# Editing a helical minibinder against a Halorussus DUF7344 domain

The site on this DUF7344 domain-containing protein from Halorussus posed a problem of mixed chemistry. Its helices present exposed hydrophobic side chains right beside a group of arginines, so a binder has to cover a greasy surface while giving the neighbouring positive charges either partners or access to water. The starting point was a 94-residue minibinder. All structures and changes in binding described here were computed, and none was checked by experiment.

Target sequence: MADHSTEPPTDDSARVDAVFGAVSNPRRRYALYYLSDRGATDVETLSTVVAGWARTRADPSAVVTPEDREDVRVSLHHTHLPRLEREGFVRYDRETGEVELAEMPDLLETVLTRSLDQRRRETGPGSRRSSDWHDSKTDDAP

Starting binder sequence: PSLRARAVRRLRSIKPDISRSLAEDFIDFFLDELEEAIERIEEEEDEEEREEIIGDFYEMFLDLAEELFGLNDEQADEFGEFQEEVYRELLRRR

Structure prediction before any mutation:
């Protein structure tokens, strides 16, 4: 009865460190944005999405090249997904390429939500949805 | 020294008990988010909206810093000054 799966001490300091370690890098942050919305994906799709987000930030008219996606995929596979998995935020199956959101602490969710709101142009409470896509012009110009 | 190095040092000066690694991660996140806010500001023509963007940024990061580091009122004032100094420096580099 002494079987203790000894949980590592989880105090506020360790949790804060893990959260900010996760969000301090843009590729990890973009991956978490996507996973928080989708729950699960595969590393190929995730690489494309993350590369797209980074590329569009630099140049809204840019398109993702195969080289962009491959650079992201390598970093996700060797560095970022293992780090997120070590902290318990995702599960990454290296053999199948499957990536799942695992734990999303309240602090991490708050940080990602606030950060995402900062990046998107706030147009007010849901007033503009798709009804303005007939808008003549800059139909997607951010 | 780089802006990053100075910002990390300034944060640890405001609250000396912040570990170096946490301060570095916080500053990396802070700087990246501030550059994003500046890009949004540069695309915005309405001055009132530009002020809202940077004001919302300052409030978000002050709230985070107070929660994470337990800043007293004087330290919160110093953090606010720090944010404005970094913002001005990033604008100068453009």
């Amino acid at each position: 009865m002494a079987d203790h799966s000894t949980e590592p001490p989880t105090d506020d300091s360790a949790r804060v460190d893990a959260v900010f370690g996760a969000v301090s890098n843009p590729r990890r942050r973009y991956a978490l944005y996507y996973l928080s919305d989708r729950g699960a994906t595969d590393v190929e799709t995730l690489s494309t999405v993350v590369a797209g987000w980074a590329r569009t930030r630099a140049d809204p008219s840019a398109v993702v090249t195969p080289e962009d996606r491959e650079d992201v995929r390598v970093s996700l596979h060797h560095t970022h997904l293992p780090r997120l998995e070590r902290e318990g935020f995702v599960r990454y199956d290296r053999e199948t390429g499957e990536v799942e959101l695992a734990e999303m602490p309240d602090l991490l969710e708050t940080v990602l939500t606030r950060s995402l709101d900062q990046r998107r142009r706030e147009t007010g409470p849901g007033s503009r949805r798709s009804s303005d896509w007939h808008d003549s012009k800059t139909d997607d110009a951010p | 020294p780089s802006l990053r190095a100075r910002a990390v040092r300034r944060l640890r000066s405001i609250k000396p008990d912040i570990s170096r690694s946490l301060a570095e991660d916080f500053i990396d996140f802070f700087l990246d988010e501030l550059e994003e806010a500046i890009e949004r500001i540069e695309e915005e023509e309405d001055e009132e909206e530009r002020e809202e963007i940077i004001g919302d940024f300052y409030e978000m990061f002050l709230d985070l810093a107070e929660e994470l580091f337990g800043l007293n009122d004087e330290q919160a004032d110093e953090f606010g000054e720090f944010q404005e100094e970094v913002y001005r420096e990033l604008l100068r580099r453009r």

In the starting model, the binder's second helix lay across the site. Its L22, F26 and F29 gathered around target F20, while D32, E33 and E36 formed salt bridges within the target's cluster of R29, R57 and R119. The binder's third helix added M60 against target R114, and L68 against target V16, F20 and L107. Each edit was made on the best design so far and compared with it.

## Design 1: F26Y

When F26Y was introduced, the predicted complex was about as tight as before. Binder F26, in the second helix, packed against target F20, and tyrosine did the same, presumably because it keeps the aromatic ring. Elsewhere, binder E39 came against target R57, and binder E33 lost its salt bridge to target R119. With no net gain, the edit was not kept.

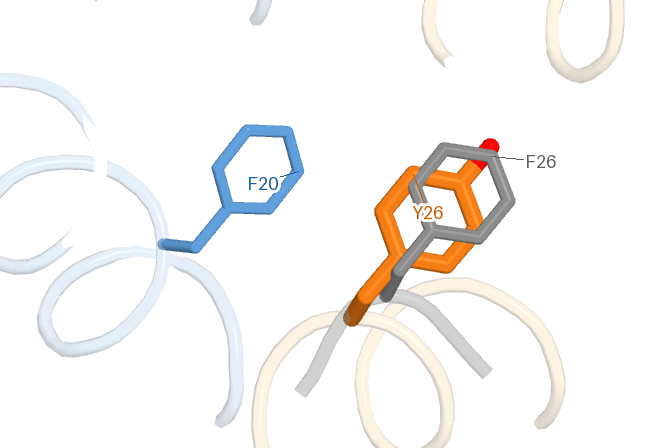
F26Y beside target F20, with the old side chain in gray, the new one in orange and the target in blue. Throughout, dashed lines are the polar contacts of just the one model drawn; the text counts only contacts that most of the models share.

## Design 2: D25E

Predicted binding after D25E was greatly reduced. Binder D25, also in the second helix, had rested against target F20, G21 and S24, whereas the glutamate variant could not be placed reliably on the target. The charge was the same, so length is the likely problem: a glycine and a serine let a helix approach closely, which may leave no room for another methylene. The starting design remained the best so far.

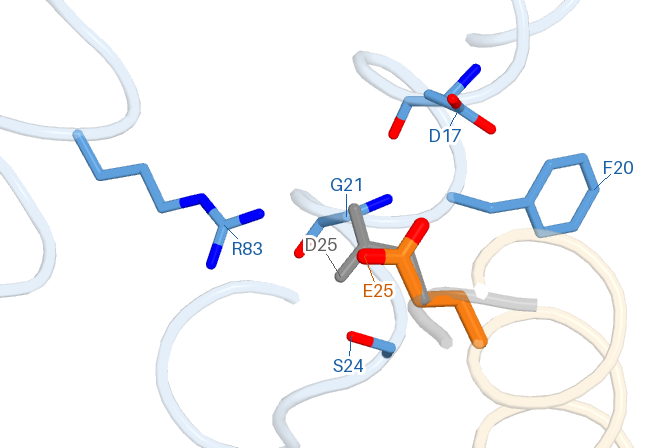
D25E with target D17, F20, G21, S24 and R83.

## Design 3: E49D

The E49D variant's predicted affinity was essentially maintained. Position 49 lies in the binder's third helix, and neither glutamate nor aspartate made a lasting contact with the target. Shortening an acid away from the interface apparently mattered little, and the edit was not carried forward.

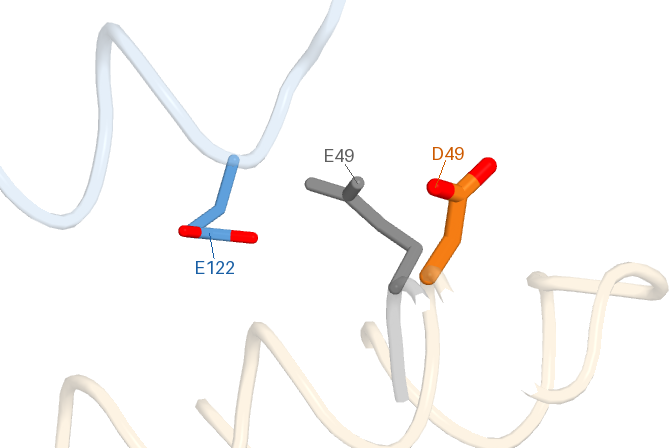
E49D with target E122.

## Design 4: M60F

With M60F, the modelled complex was tighter. Binder M60, in the third helix, had packed against target R114, and phenylalanine kept that partner. The contacts alone therefore do not explain the gain. A flat, rigid ring may suit an arginine better than a flexible methionine does, since it can lie along the aliphatic stem or the guanidinium group. This became the best design so far, and the edits that followed were made with F60 in place.

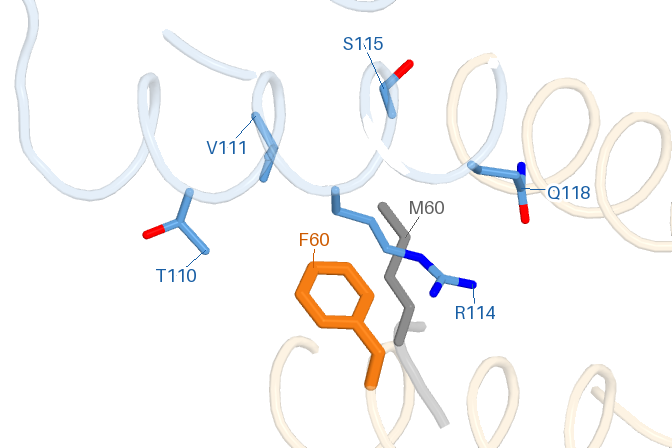
M60F with target T110, V111, R114, S115 and Q118.

## Design 5: E33R

After E33R, computed binding fell steeply. In the M60F design, binder E33 in the second helix hydrogen-bonded to target S115 and Q118 and formed a salt bridge with target R119. The arginine variant had no dependable bound arrangement. The edit removed a hydrogen-bond acceptor and brought positive charge toward an already positive surface, and either could have contributed. E33 was retained.

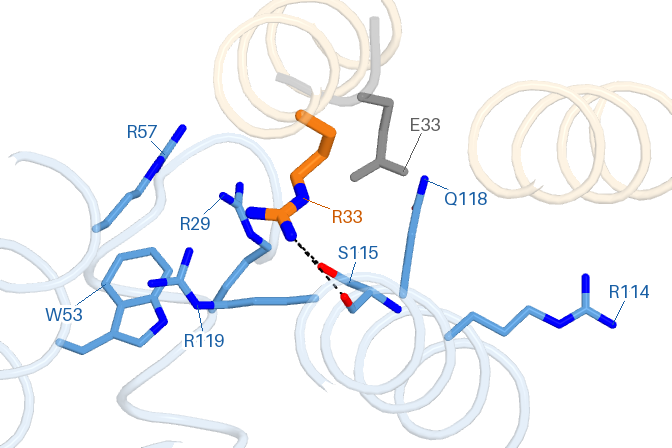
E33R with target R29, R57, S115, Q118 and R119 among the surrounding residues.

## Design 6: L22V

The L22V variant's expected affinity decreased sharply. Binder L22, in the second helix, had covered target V16 and F20, but with valine the model found no convincing placement. Valine is still hydrophobic, yet it is shorter and its β-branch is less comfortable in a helix. It probably could not reach across the same patch, and the edit was dropped.

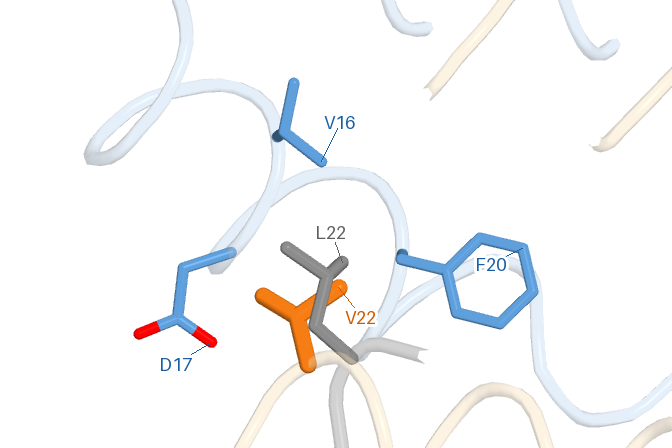
L22V with target V16, D17 and F20.

## Design 7: E33K

When E33K was introduced, the predicted complex was much weaker. The glutamate's links to target S115, Q118 and R119 gave way to a variant with no trustworthy binding geometry. Lysine is slimmer than arginine, but it is also positive and cannot accept hydrogen bonds through its side chain. The matching results suggested that the trouble went beyond arginine's bulk. The M60F design stayed in place.

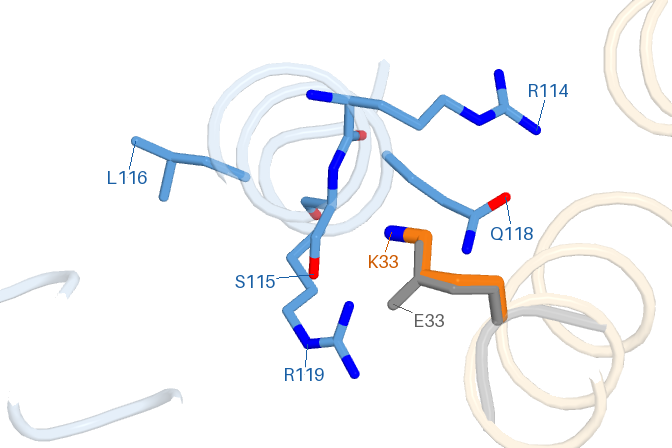
E33K laid onto the earlier design's pose, with target R114, S115, L116, Q118 and R119.

## Design 8: D32S

Modelled binding after D32S was greatly reduced. Binder D32, in the second helix, had packed against target R29 and formed salt bridges with both R29 and R57. Serine managed a hydrogen bond to R29, but the salt bridges were gone, and binder E36 also lost its packing against target R119. A neutral hydroxyl was apparently a poor substitute for a carboxylate shared between arginines, so D32 was kept.

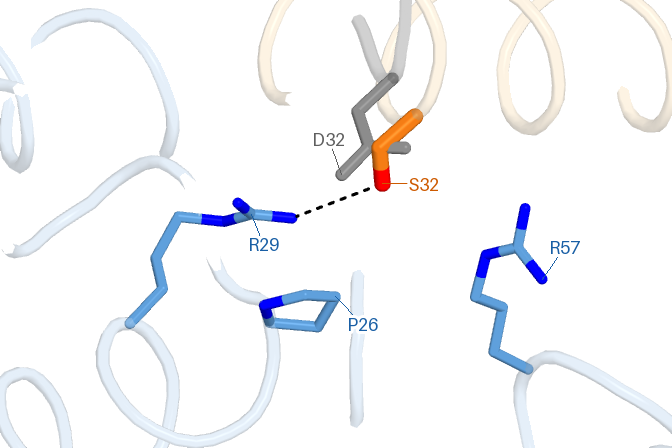
D32S with target P26, R29 and R57.

## Design 9: D25E

The D25E variant's predicted affinity, this time with F60 present, decreased steeply. Here binder D25 hydrogen-bonded to target S24 as well as packing against F20, G21 and S24. Glutamate again left the binder without a well-defined position. The same result on two backgrounds strengthened the inference that this spot needs a short side chain, and the edit was discarded.

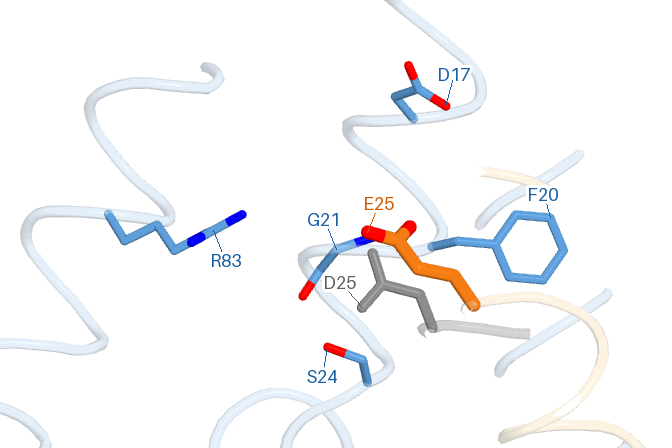
D25E, on the M60F design, with target D17, F20, G21, S24 and R83.

## Design 10: A37F

With A37F, the computed complex was far weaker. Binder A37, in the second helix, only grazed target Q118, and the much larger phenylalanine did no more. The binder shifted on the target, bringing its L64 against target V111 while its E36 lost packing against target R119. The ring may have been accommodated by moving the binder, without earning a useful contact of its own. Alanine was retained.

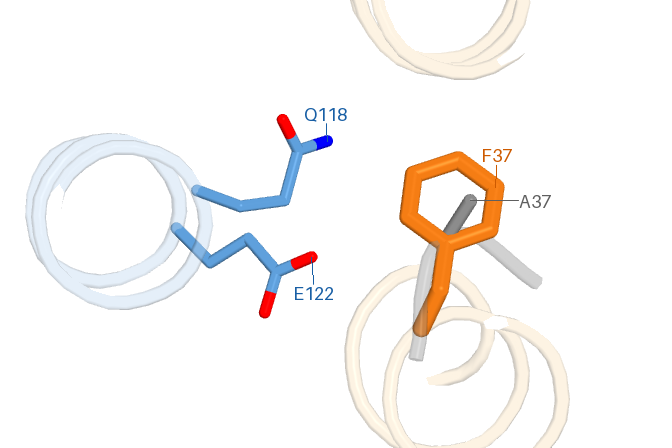
A37F with target Q118 and E122.

## Design 11: D32E

After D32E, predicted binding dropped sharply. Aspartate had bridged target R29 and R57, and although glutamate carries the same charge, its variant could not be positioned with any certainty. Taken with the serine result, this suggested that binder position 32 needs both the charge and the right reach, with the longer acid perhaps overshooting its partners. The edit was not kept.

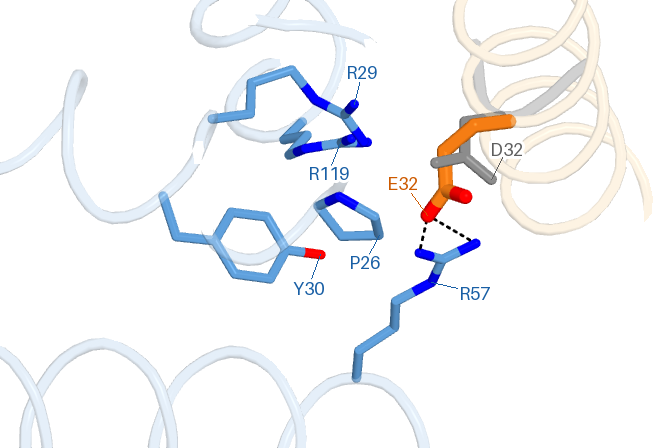
D32E with target P26, R29, Y30, R57 and R119.

## Design 12: D32T

The D32T variant's modelled affinity decreased greatly. No reliable complex emerged to replace the one in which aspartate paired with target R29 and R57. Threonine is close to aspartate in size, but it is neutral like serine and adds a β-branch within the helix. Compactness without the charge seemed insufficient, and the best design so far was unchanged.

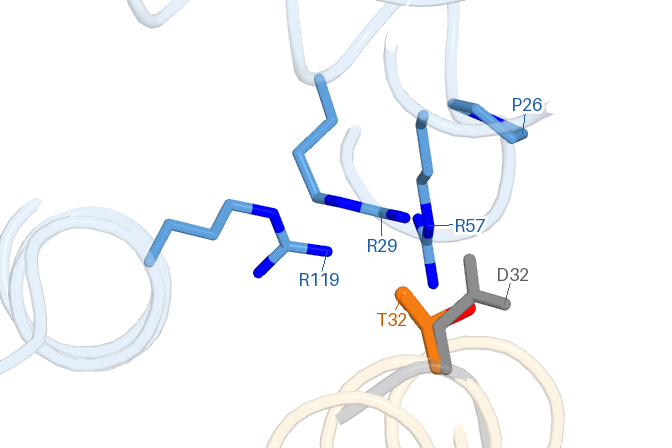
D32T laid onto the earlier design's pose, with target P26, R29, R57 and R119.

## Design 13: D32L

When D32L was introduced, the predicted complex was much weaker, and its geometry was uncertain. Leucine roughly mimics the branched shape of aspartate but offers nothing polar to the guanidinium groups of target R29 and R57. All the replacements at this position thus fitted one reading, that the arginines favored a short, negatively charged partner. D32 stayed.

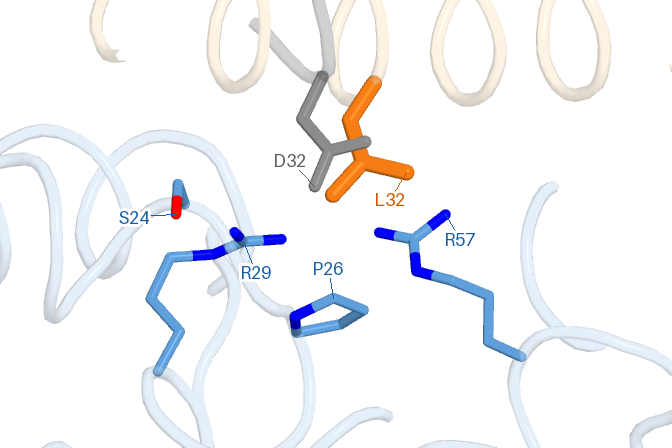
D32L with target S24, P26, R29 and R57.

## Design 14: A37K

Computed binding after A37K was severely reduced. Alanine had made only a glancing contact with target Q118, yet the lysine variant had no settled place on the target. So slight a contact does not explain so large a loss. Since an aromatic and a charged replacement both fared badly, their greater size is a plausible common cause. The edit was set aside.

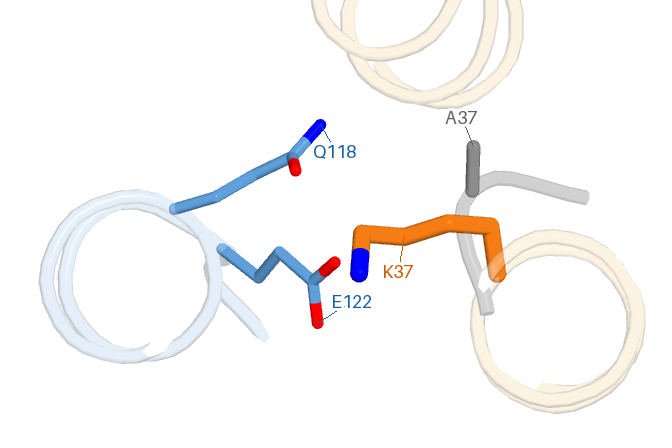
A37K with target Q118 and E122.

## Design 15: E33T

The E33T variant's predicted affinity decreased sharply, again without a credible bound arrangement. Threonine brings no positive charge, so repulsion could not be the whole story at binder position 33. What arginine, lysine and threonine all lack is the glutamate's carboxylate, which had reached target S115, Q118 and R119. Its loss is the simplest explanation for all three, and E33 was kept.

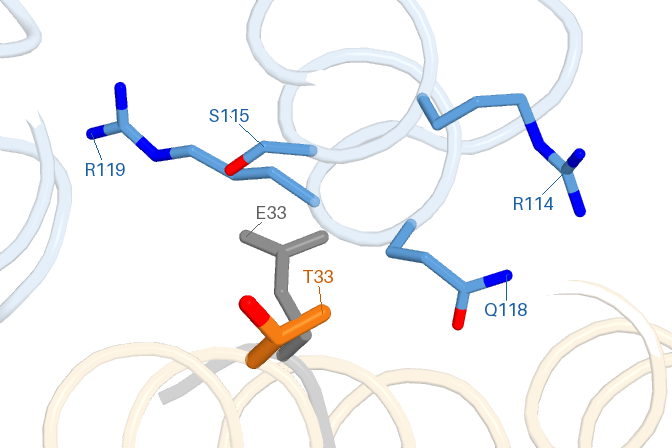
E33T with target R114, S115, Q118 and R119.

## Design 16: E36M

With E36M, the modelled complex was tighter. Binder E36, in the second helix, had formed salt bridges with target R57 and R119 at the start, but in the M60F design it merely packed against Q118 and R119. Methionine only brushed R57 and R119, so its own contacts do not account for the improvement. Removing a charge that sat against the target without a salt bridge may have eased the cost of shedding water, and methionine also favors helices. The edit was carried forward.

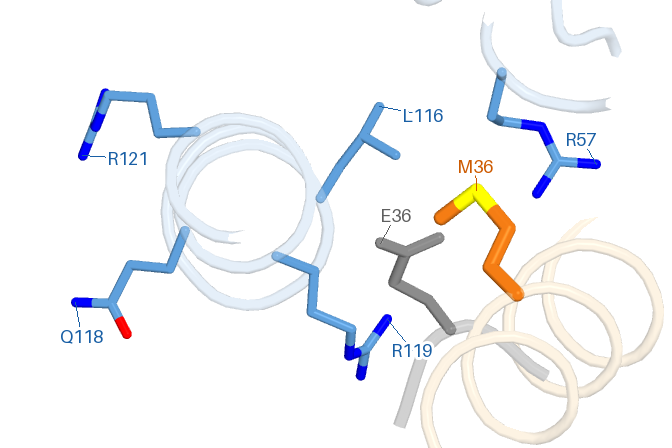
E36M with target R57, L116, Q118, R119 and R121.

## The resulting design

The best design overall was M60F+E36M, which was predicted to bind far better than the starting design.

Final binder sequence: PSLRARAVRRLRSIKPDISRSLAEDFIDFFLDELEMAIERIEEEEDEEEREEIIGDFYEFFLDLAEELFGLNDEQADEFGEFQEEVYRELLRRR

Its interface was modelled with confidence. The hydrophobic contacts around target F20 persisted and now included binder L64. The polar pairings had rearranged: binder D32 kept its salt bridge to target R29, binder E39 paired with target R57, and binder E33 kept its hydrogen bond to target S115 but no longer bridged to R119.

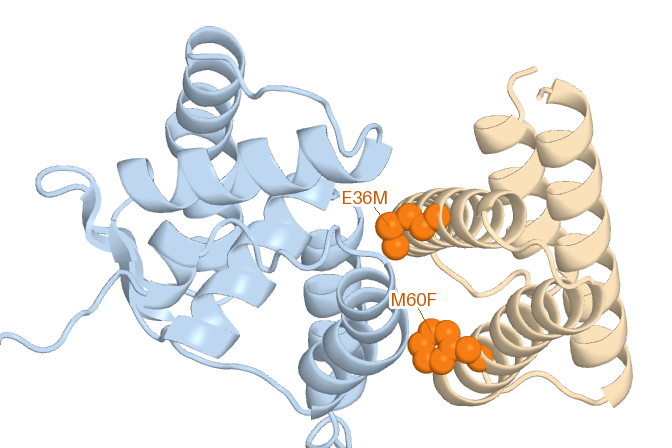
The whole final complex, with the target in pale blue, the binder in pale orange and the side chains changed by M60F+E36M as orange spheres.

## What this target wants from a binder

The predictions favor a hydrophobic cover for target F20 and the nearby V16, V23, L107 and V111, supplied by binder L22, F26, F29, L64 and L68. Position 22 preferred the reach of leucine to valine, and position 26 accepted either phenylalanine or tyrosine. The other three were never varied, so their roles rest on the modelled contacts alone. Against target R114, phenylalanine was preferred to methionine at binder position 60.

On the polar side, the predictions favor precisely placed acids: aspartate at binder position 25 against target G21 and S24, aspartate at 32 against target R29, and glutamate at 33 against target S115. Not every position near the arginines needs a charge, since neutral methionine did better than glutamate at 36. The changes to avoid, on these predictions, are lengthening D25 or D32, removing the carboxylate at 32 or 33, shortening L22, and putting a large side chain in place of A37.